Student: The target is enamine/imine deaminase from Pseudomonadota: MSDIERSHTGTRMSQIVKHGDTIYLAGQVGTAGASVAQQTQDCLDKIDALLAEAGSDNTRILQCVIWLADMADFEEMNGVWDAWVPEGHAPARACGEAKLARPDLLVELIVTAAAK

The starting antibody Fv, numbered sequentially along each chain, is: VH: DVQLQESGPSLVKPSQTLSLTCSVTGDSKGLNYVSWIRKFPGNRLEYMGFVFSDGQTNYNPSLKSRISITRDTSKNQYYLDLNSVTTEDTATYYCANTDLDYWGQGTLVTVSA VL: DIVLTQSPATLSVTPGNSVSLSCRASQSIMILLHWYQQKSHESPRLLIKYALALVSGIPSRFSGSGSGTDFTLSINSVETEDFGMYFCQQSQDDPATFGGGTKLEIK

Modelled complex:
Amino acid sequence: MSDIERSHTGTRMSQIVKHGDTIYLAGQVGTAGASVAQQTQDCLDKIDALLAEAGSDNTRILQCVIWLADMADFEEMNGVWDAWVPEGHAPARACGEAKLARPDLLVELIVTAAAK
Amino acid sequence: DVQLQESGPSLVKPSQTLSLTCSVTGDSKGLNYVSWIRKFPGNRLEYMGFVFSDGQTNYNPSLKSRISITRDTSKNQYYLDLNSVTTEDTATYYCANTDLDYWGQGTLVTVSA
Amino acid sequence: DIVLTQSPATLSVTPGNSVSLSCRASQSIMILLHWYQQKSHESPRLLIKYALALVSGIPSRFSGSGSGTDFTLSINSVETEDFGMYFCQQSQDDPATFGGGTKLEIK
Repeated sequence: MSDIERSHTGTRMSQIVKHGDTIYLAGQVGTAGASVAQQTQDCLDKIDALLAEAGSDNTRILQCVIWLADMADFEEMNGVWDAWVPEGHAPARACGEAKLARPDLLVELIVTAAAK
Repeated sequence: DVQLQESGPSLVKPSQTLSLTCSVTGDSKGLNYVSWIRKFPGNRLEYMGFVFSDGQTNYNPSLKSRISITRDTSKNQYYLDLNSVTTEDTATYYCANTDLDYWGQGTLVTVSA
Repeated sequence: DIVLTQSPATLSVTPGNSVSLSCRASQSIMILLHWYQQKSHESPRLLIKYALALVSGIPSRFSGSGSGTDFTLSINSVETEDFGMYFCQQSQDDPATFGGGTKLEIK
């Protein structure tokens, strides 16, 4: 039976939850009011930092779910994503449309990764 | 790239309203919201606030009775009004994009009788 | 408000040596800490986002570390262009707040 490790735990959520060999990140959002490209970069930067804290990295991502406020932003988001994803290590990715929690949030990324 | 420039008076008398304009140029696709930040003598930085696209405000509570941030989308300009100023409001005022990674040059506003 | 405390207030260094600047938060800000440089007569310049992420165009001699309440900006092999003020800023809670700054000066 593996213990559950939680990091940056607030009242409502933990940013990192680790169980066995699997790391779950809370959904990451960018800065409200920034462009889709900038918000996507914000998400990826946060994901990199949280994975590094958990002893992992973006070559070990298993699944990424992407929510866009508007699917018209798909190509702009992909431009940033494609520059970031490590060659040969693209995760299982799904992208769909969702209304996000705050005004002017345009993208949210939900990552599950393997521990080192 | 986004470019920002502050403009307005450099001298304001106590009890008056300090009014500044931030002009934004360059790649403005997506949202062109700016934040206002000021730097006091002695190198203390204070985040002042911004306004969301739906009109909701995000103001520093220390200023919220005196501050108003508005925009003119046709001109791509953002306006800062700070009411009832005192000499303690003397500072260099900056506008910056929402992520605080592009900043204007700053404008020094002195509040003096 | 979340208070950010930077230390030391002033750091004197000979170019070529390495330095570390500290920022401590009054409560956990997770990874939501950012580092800025401000040289004399210039606007602040973002160096590091989210504790670790080096901004495009910033030299690789700059790096960030930490999470929670304790954060560090490191500069390996300081160059003469690096002298100036350094500020940390948190984006966890409104209002955003800045540290009091560390002045990096030539020894």

Tutor: None of these binders has been made or tested; all structures and binding effects are predictions.

Student: What does light Ile31→Tyr do?

Tutor: Ile31, in CDR-L1, rests against target Lys46 and Leu50. The mutant is predicted to bind far worse. It has no reliable placement on the target, perhaps because the ring is too bulky for this helical surface.

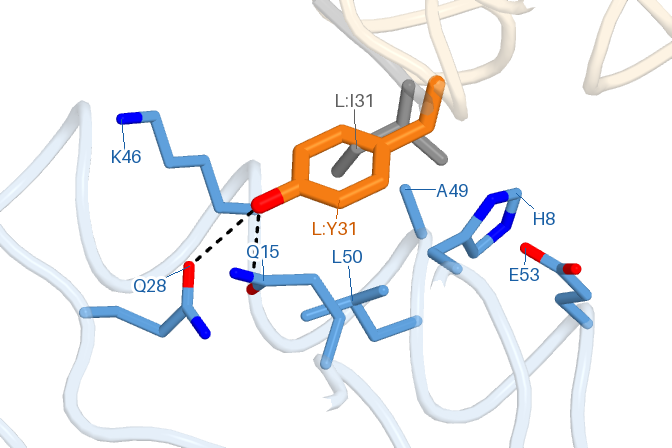
Light Ile31→Tyr near target Lys46, Ala49 and Leu50, with the old side chain gray, the new one orange and target residues blue. Dashes in these pictures mark polar contacts in a single prediction; the text follows the consensus of the predictions, so the two can differ.

Student: And heavy Phe52→Val?

Tutor: This CDR-H2 ring lies against target Ala32. Predicted affinity falls. Valine makes no lasting contact, and neighboring heavy Ser53 and Asp54 lose hold of target Asp104 and Pro103. Valine may be too short for this site.

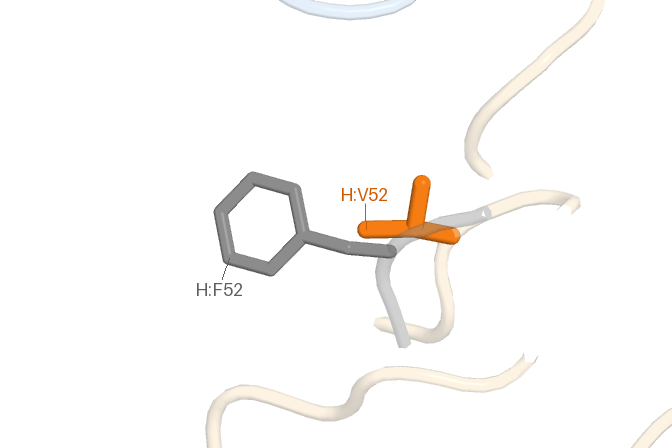
Heavy Phe52→Val, with the old binder laid onto the new pose.

Student: What about light Lys49→His?

Tutor: This framework lysine forms a salt bridge with target Asp42. Predicted binding is sharply reduced. The pose becomes uncertain; histidine, shorter and mostly neutral, probably cannot replace lysine beside the target's aspartates.

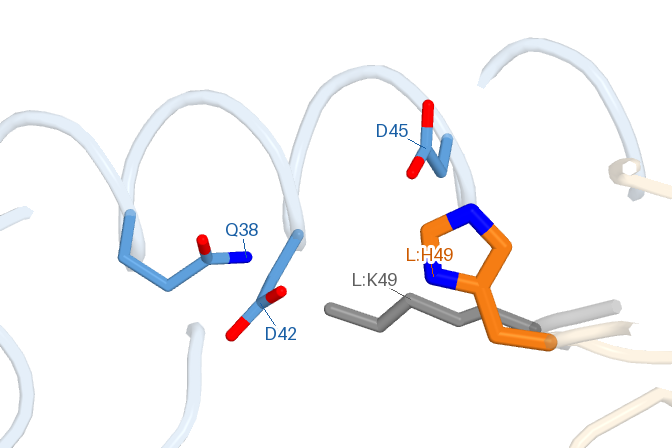
Light Lys49→His near target Gln38, Asp42 and Asp45.

Student: How does heavy Thr98→Asp + light Lys49→Leu fare?

Tutor: Thr98, in CDR-H3, grazes the target loop from Thr31 to Ala34, while Lys49 pairs with Asp42. This mutant underperforms badly in silico. No dependable pose emerges. Losing the positive charge is a plausible cause, though the added aspartate could also contribute.

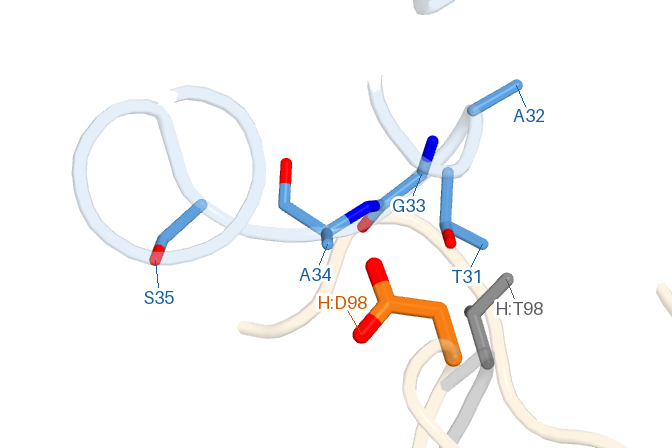
Heavy Thr98→Asp laid onto the earlier pose, near target Thr31 to Ser35.

Student: What happens with heavy Ser53→Lys?

Tutor: Ser53 makes hydrogen bonds, including through the backbone, to target Asp104. The mutant is a much poorer predicted binder. Its placement is unresolved. Lysine might seem suited to an aspartate, but its length may be hard to accommodate.

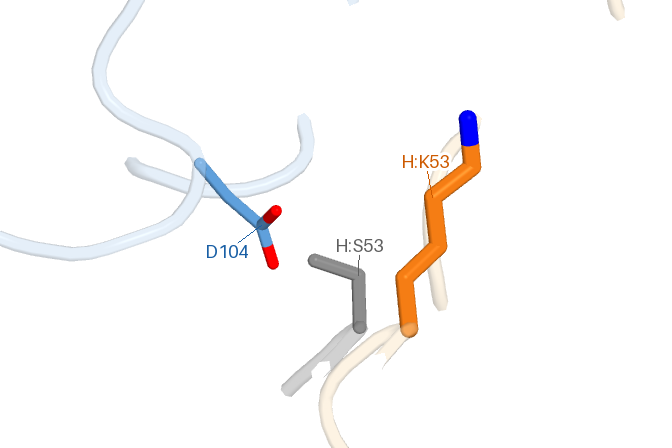
Heavy Ser53→Lys laid onto the earlier pose, near target Asp104.

Student: And heavy Leu31→His + light Lys49→Thr?

Tutor: Leu31, in CDR-H1, sits against target Gly33, and Lys49 supplies the bridge to Asp42. Predicted affinity falls steeply. The model finds no convincing pose. Every replacement of Lys49 so far accompanies a large loss, although the histidine's share here is unknown.

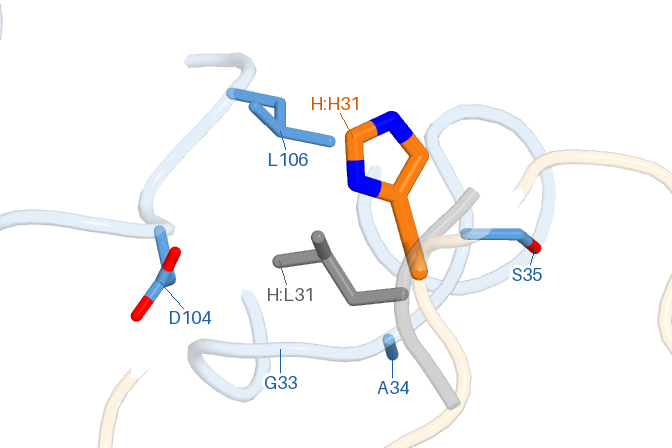
Heavy Leu31→His near target Gly33, Ala34 and Ser35.

Student: What does heavy Asp99→Gly do?

Tutor: Asp99, in CDR-H3, hydrogen-bonds to target Thr31 and Gln38 but lies near the like-charged Asp42. Predicted binding is essentially unchanged. Glycine only brushes Thr31, and light Lys49 gains a bridge to target Asp45. Relief from repulsion may offset the lost bonds.

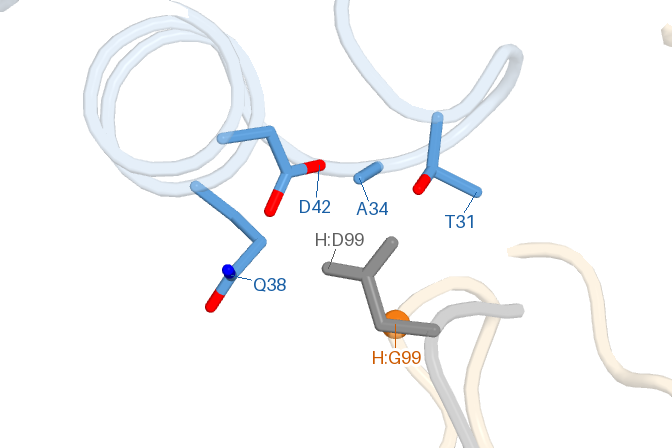
Heavy Asp99→Gly near target Thr31, Gln38 and Asp42.

Student: What about heavy Phe52→Met?

Tutor: The ring, again, contacts target Ala32. Predicted affinity holds about level. Methionine skims target Asp104, and heavy Tyr33 picks up Ala32. Heavy Ser53 and Asp54 lose their contacts just as with valine, so that loss alone cannot explain valine's result; methionine's greater reach may matter.

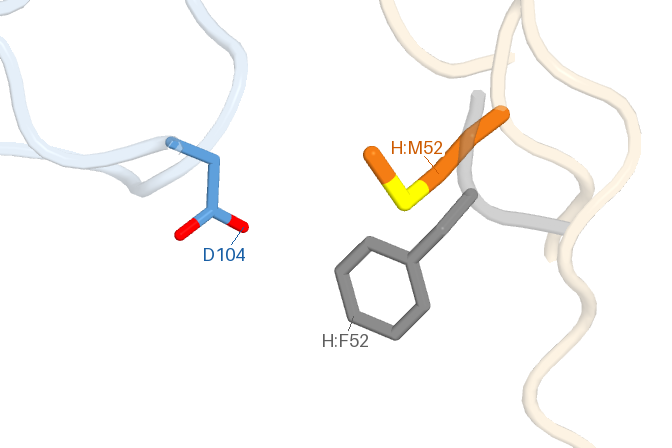
Heavy Phe52→Met near target Asp104, with the old binder laid onto the new pose.

Student: And light Ile31→Val?

Tutor: Ile31 leans on target Lys46 and Leu50. The mutant is predicted to bind better and becomes the incumbent. Valine nestles against Ala49 and Leu50. Together with the tyrosine result, this suggests that the patch suits a compact hydrophobic side chain.

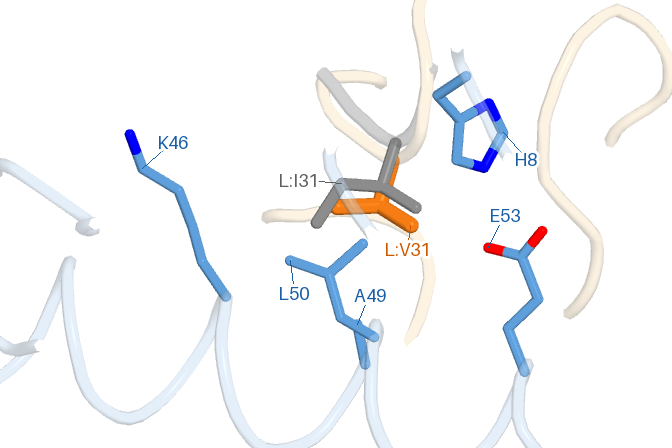
Light Ile31→Val near target Lys46, Ala49 and Leu50.

Student: How does heavy Gly30→Ser + heavy Asp99→Asn compare?

Tutor: Gly30, in CDR-H1, lightly touches target Ala34 and Ser35. Asp99 bonds to Thr31 and contacts Gln38, close to Asp42. Predicted binding stays about the same, so neither mutation is kept. Ser30 grazes Ser35, Asn99 adds a hydrogen bond to Asp42, and light Lys49 switches from Asp42 to Asp45. The contacts don't explain why the new bond brings no gain.

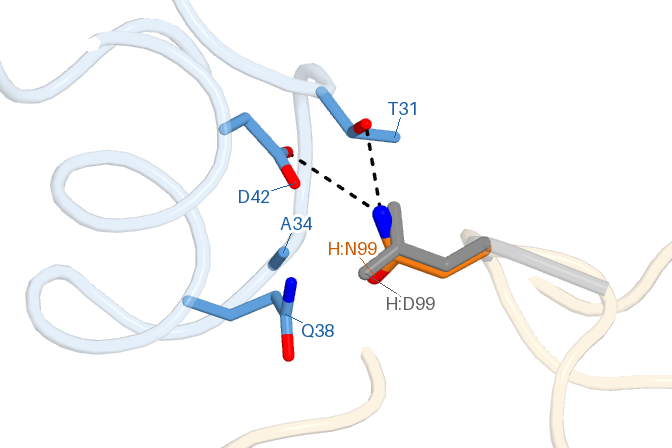
Heavy Asp99→Asn near target Thr31, Gln38 and Asp42.

Student: And heavy Asp99→Asn + light Leu32→Asn?

Tutor: Asp99 has those same contacts, and Leu32, in CDR-L1, lies against target Lys46. The pair outperforms the incumbent in silico and replaces it. Asn99 hydrogen-bonds to Thr31 and Asp42, Asn32 retains only slight contact with Lys46, and light Lys49 gains a bridge to Asp45. A neutral amide plausibly suits this acidic region, but neither mutation appears alone, so the credit cannot be divided.

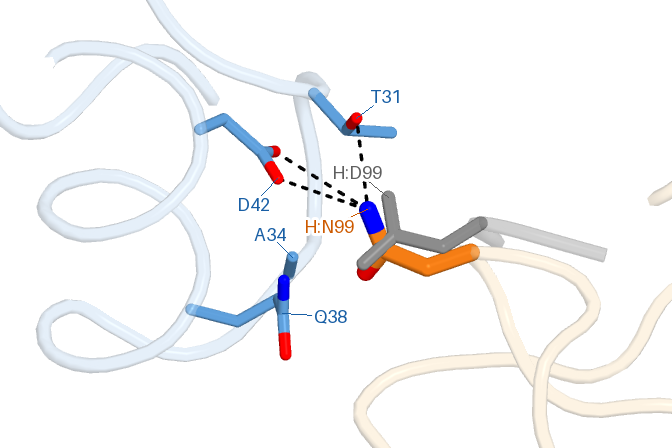
Heavy Asp99→Asn near target Thr31, Ala34, Gln38 and Asp42.

Student: What happens with light Tyr50→Ser + light Leu52→Asp?

Tutor: In CDR-L2, Tyr50 spans target Asp42, Asp45 and Lys46, and Leu52 covers Ala49. Predicted binding is greatly reduced. The complex has no trustworthy pose. Removing the broad ring or putting a charge against alanine could each be responsible.

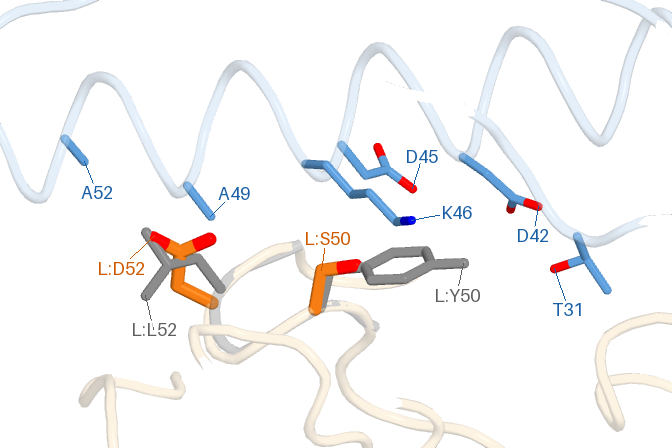
Light Tyr50→Ser + light Leu52→Asp laid onto the earlier pose, near target Asp42, Asp45, Lys46 and Ala49.

Student: What about light Met30→Ile?

Tutor: Met30, in CDR-L1, contacts target His8 and Gln15. Predicted affinity rises, making this the incumbent. Isoleucine keeps the same partners, so the contacts leave the gain unexplained; a less flexible side chain may cost less to immobilize.

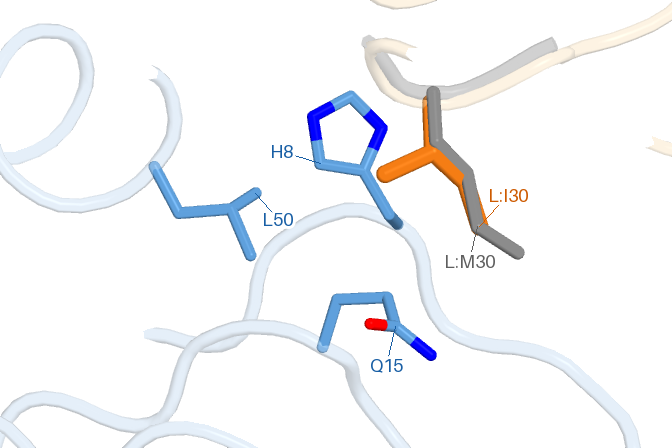
Light Met30→Ile near target His8, Gln15 and Leu50.

Student: And heavy Ser53→Val + light Ala53→Leu?

Tutor: The serine bonds to target Asp104, and the alanine, in CDR-L2, sits against Asp45. This mutant is a poorer predicted binder. Valine has no stable partner, while leucine reaches Asp45 and Asp48. Either the lost bonds or a greasy group beside carboxylates might be costly.

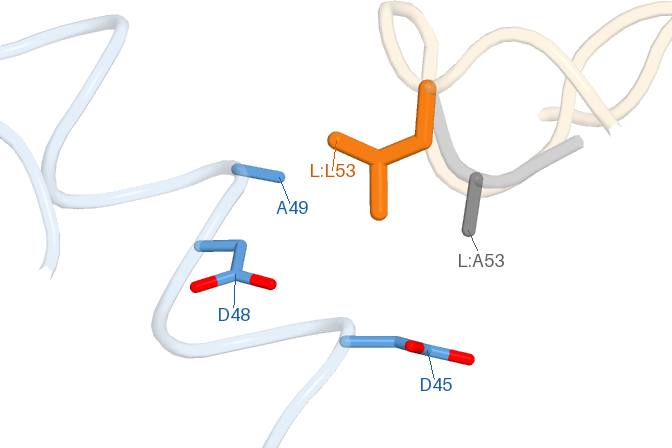
Light Ala53→Leu near target Asp45, Asp48 and Ala49.

Student: What does heavy Ser53→Val do alone?

Tutor: Ser53 again starts out bonded to target Asp104. Predicted binding hardly changes, and the incumbent stays. The bonds vanish, while heavy Thr98 gains contact with target Ala34. They therefore seem dispensable, which implicates light Leu53 in the previous loss, at least in that pairing. Lysine's trouble at heavy 53 was probably its size or charge.

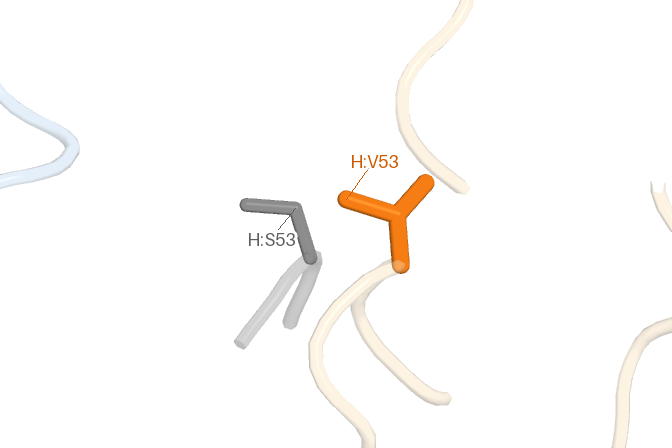
Heavy Ser53→Val, with the old binder laid onto the new pose.

Student: And heavy Tyr33→Asn + light Tyr50→Leu?

Tutor: Tyr33, in CDR-H1, just reaches target Gly33, whereas Tyr50 lies across Asp42, Asp45 and Lys46. The pair is predicted to bind much worse. Asn33 brushes Gly33 and Asp104, Leu50 on the light chain misses Asp45, and light Val31 loses target Leu50. The light-chain ring may help seat the binder on this helix, though its replacement is never isolated.

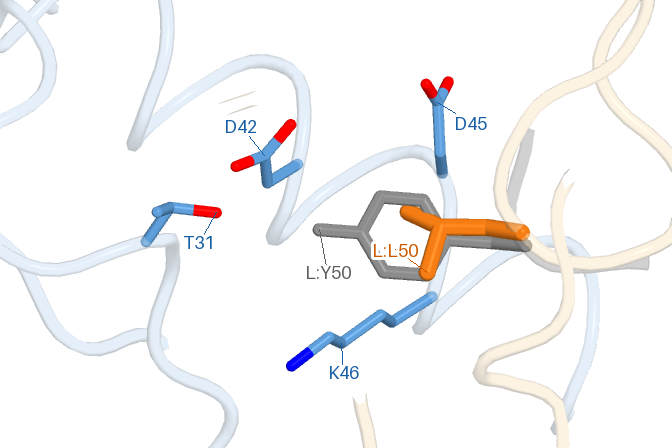
Light Tyr50→Leu near target Asp42, Asp45 and Lys46.

Student: Which design is best overall?

Tutor: The incumbent with heavy Asp99→Asn + light Met30→Ile + light Ile31→Val + light Leu32→Asn, which is predicted to bind far better than the start: VH: DVQLQESGPSLVKPSQTLSLTCSVTGDSKGLNYVSWIRKFPGNRLEYMGFVFSDGQTNYNPSLKSRISITRDTSKNQYYLDLNSVTTEDTATYYCANTNLDYWGQGTLVTVSA VL: DIVLTQSPATLSVTPGNSVSLSCRASQSIIVNLHWYQQKSHESPRLLIKYALALVSGIPSRFSGSGSGTDFTLSINSVETEDFGMYFCQQSQDDPATFGGGTKLEIK

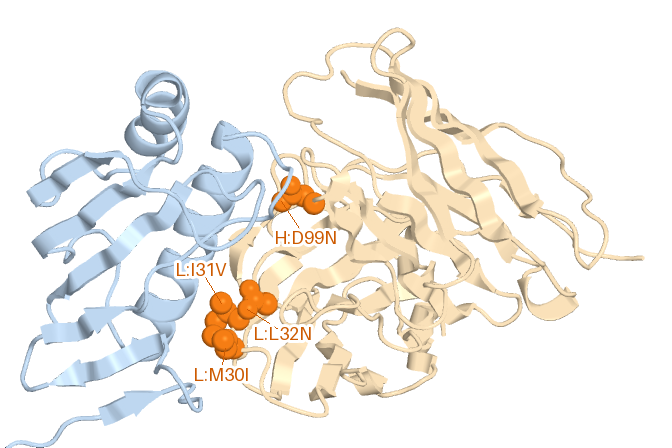
The final complex, with the target pale blue, the binder pale orange and side chains that differ from the start as orange spheres.

Student: What does this target want from a binder?

Tutor: The predictions favor a close fit along the target helix from Gln38 to Glu53. Its acidic stretch suits a positive lysine at light 49, finally paired with Asp45, and probably a broad tyrosine at light 50. Compact, branched hydrophobic residues do best at light 31, against Lys46, Ala49 and Leu50, and at light 30, against His8 and Gln15. Asparagine at heavy 99, bonding to Thr31 and Asp42, is favored together with asparagine at light 32.

Light Leu52 covers target Ala49, light Ser67 bonds to Glu53 and light Asp94 pairs with Arg102, though none is varied alone. By target Pro103 and Asp104, heavy 52 appears to need a fairly large nonpolar side chain, while heavy 53 tolerates serine or valine.

The predictions argue against replacing light Lys49, putting tyrosine at light 31, shrinking heavy 52 to valine or placing lysine at heavy 53. Less certainly, they disfavor removing the ring at light 50 or enlarging light Ala53 beside the target's aspartates.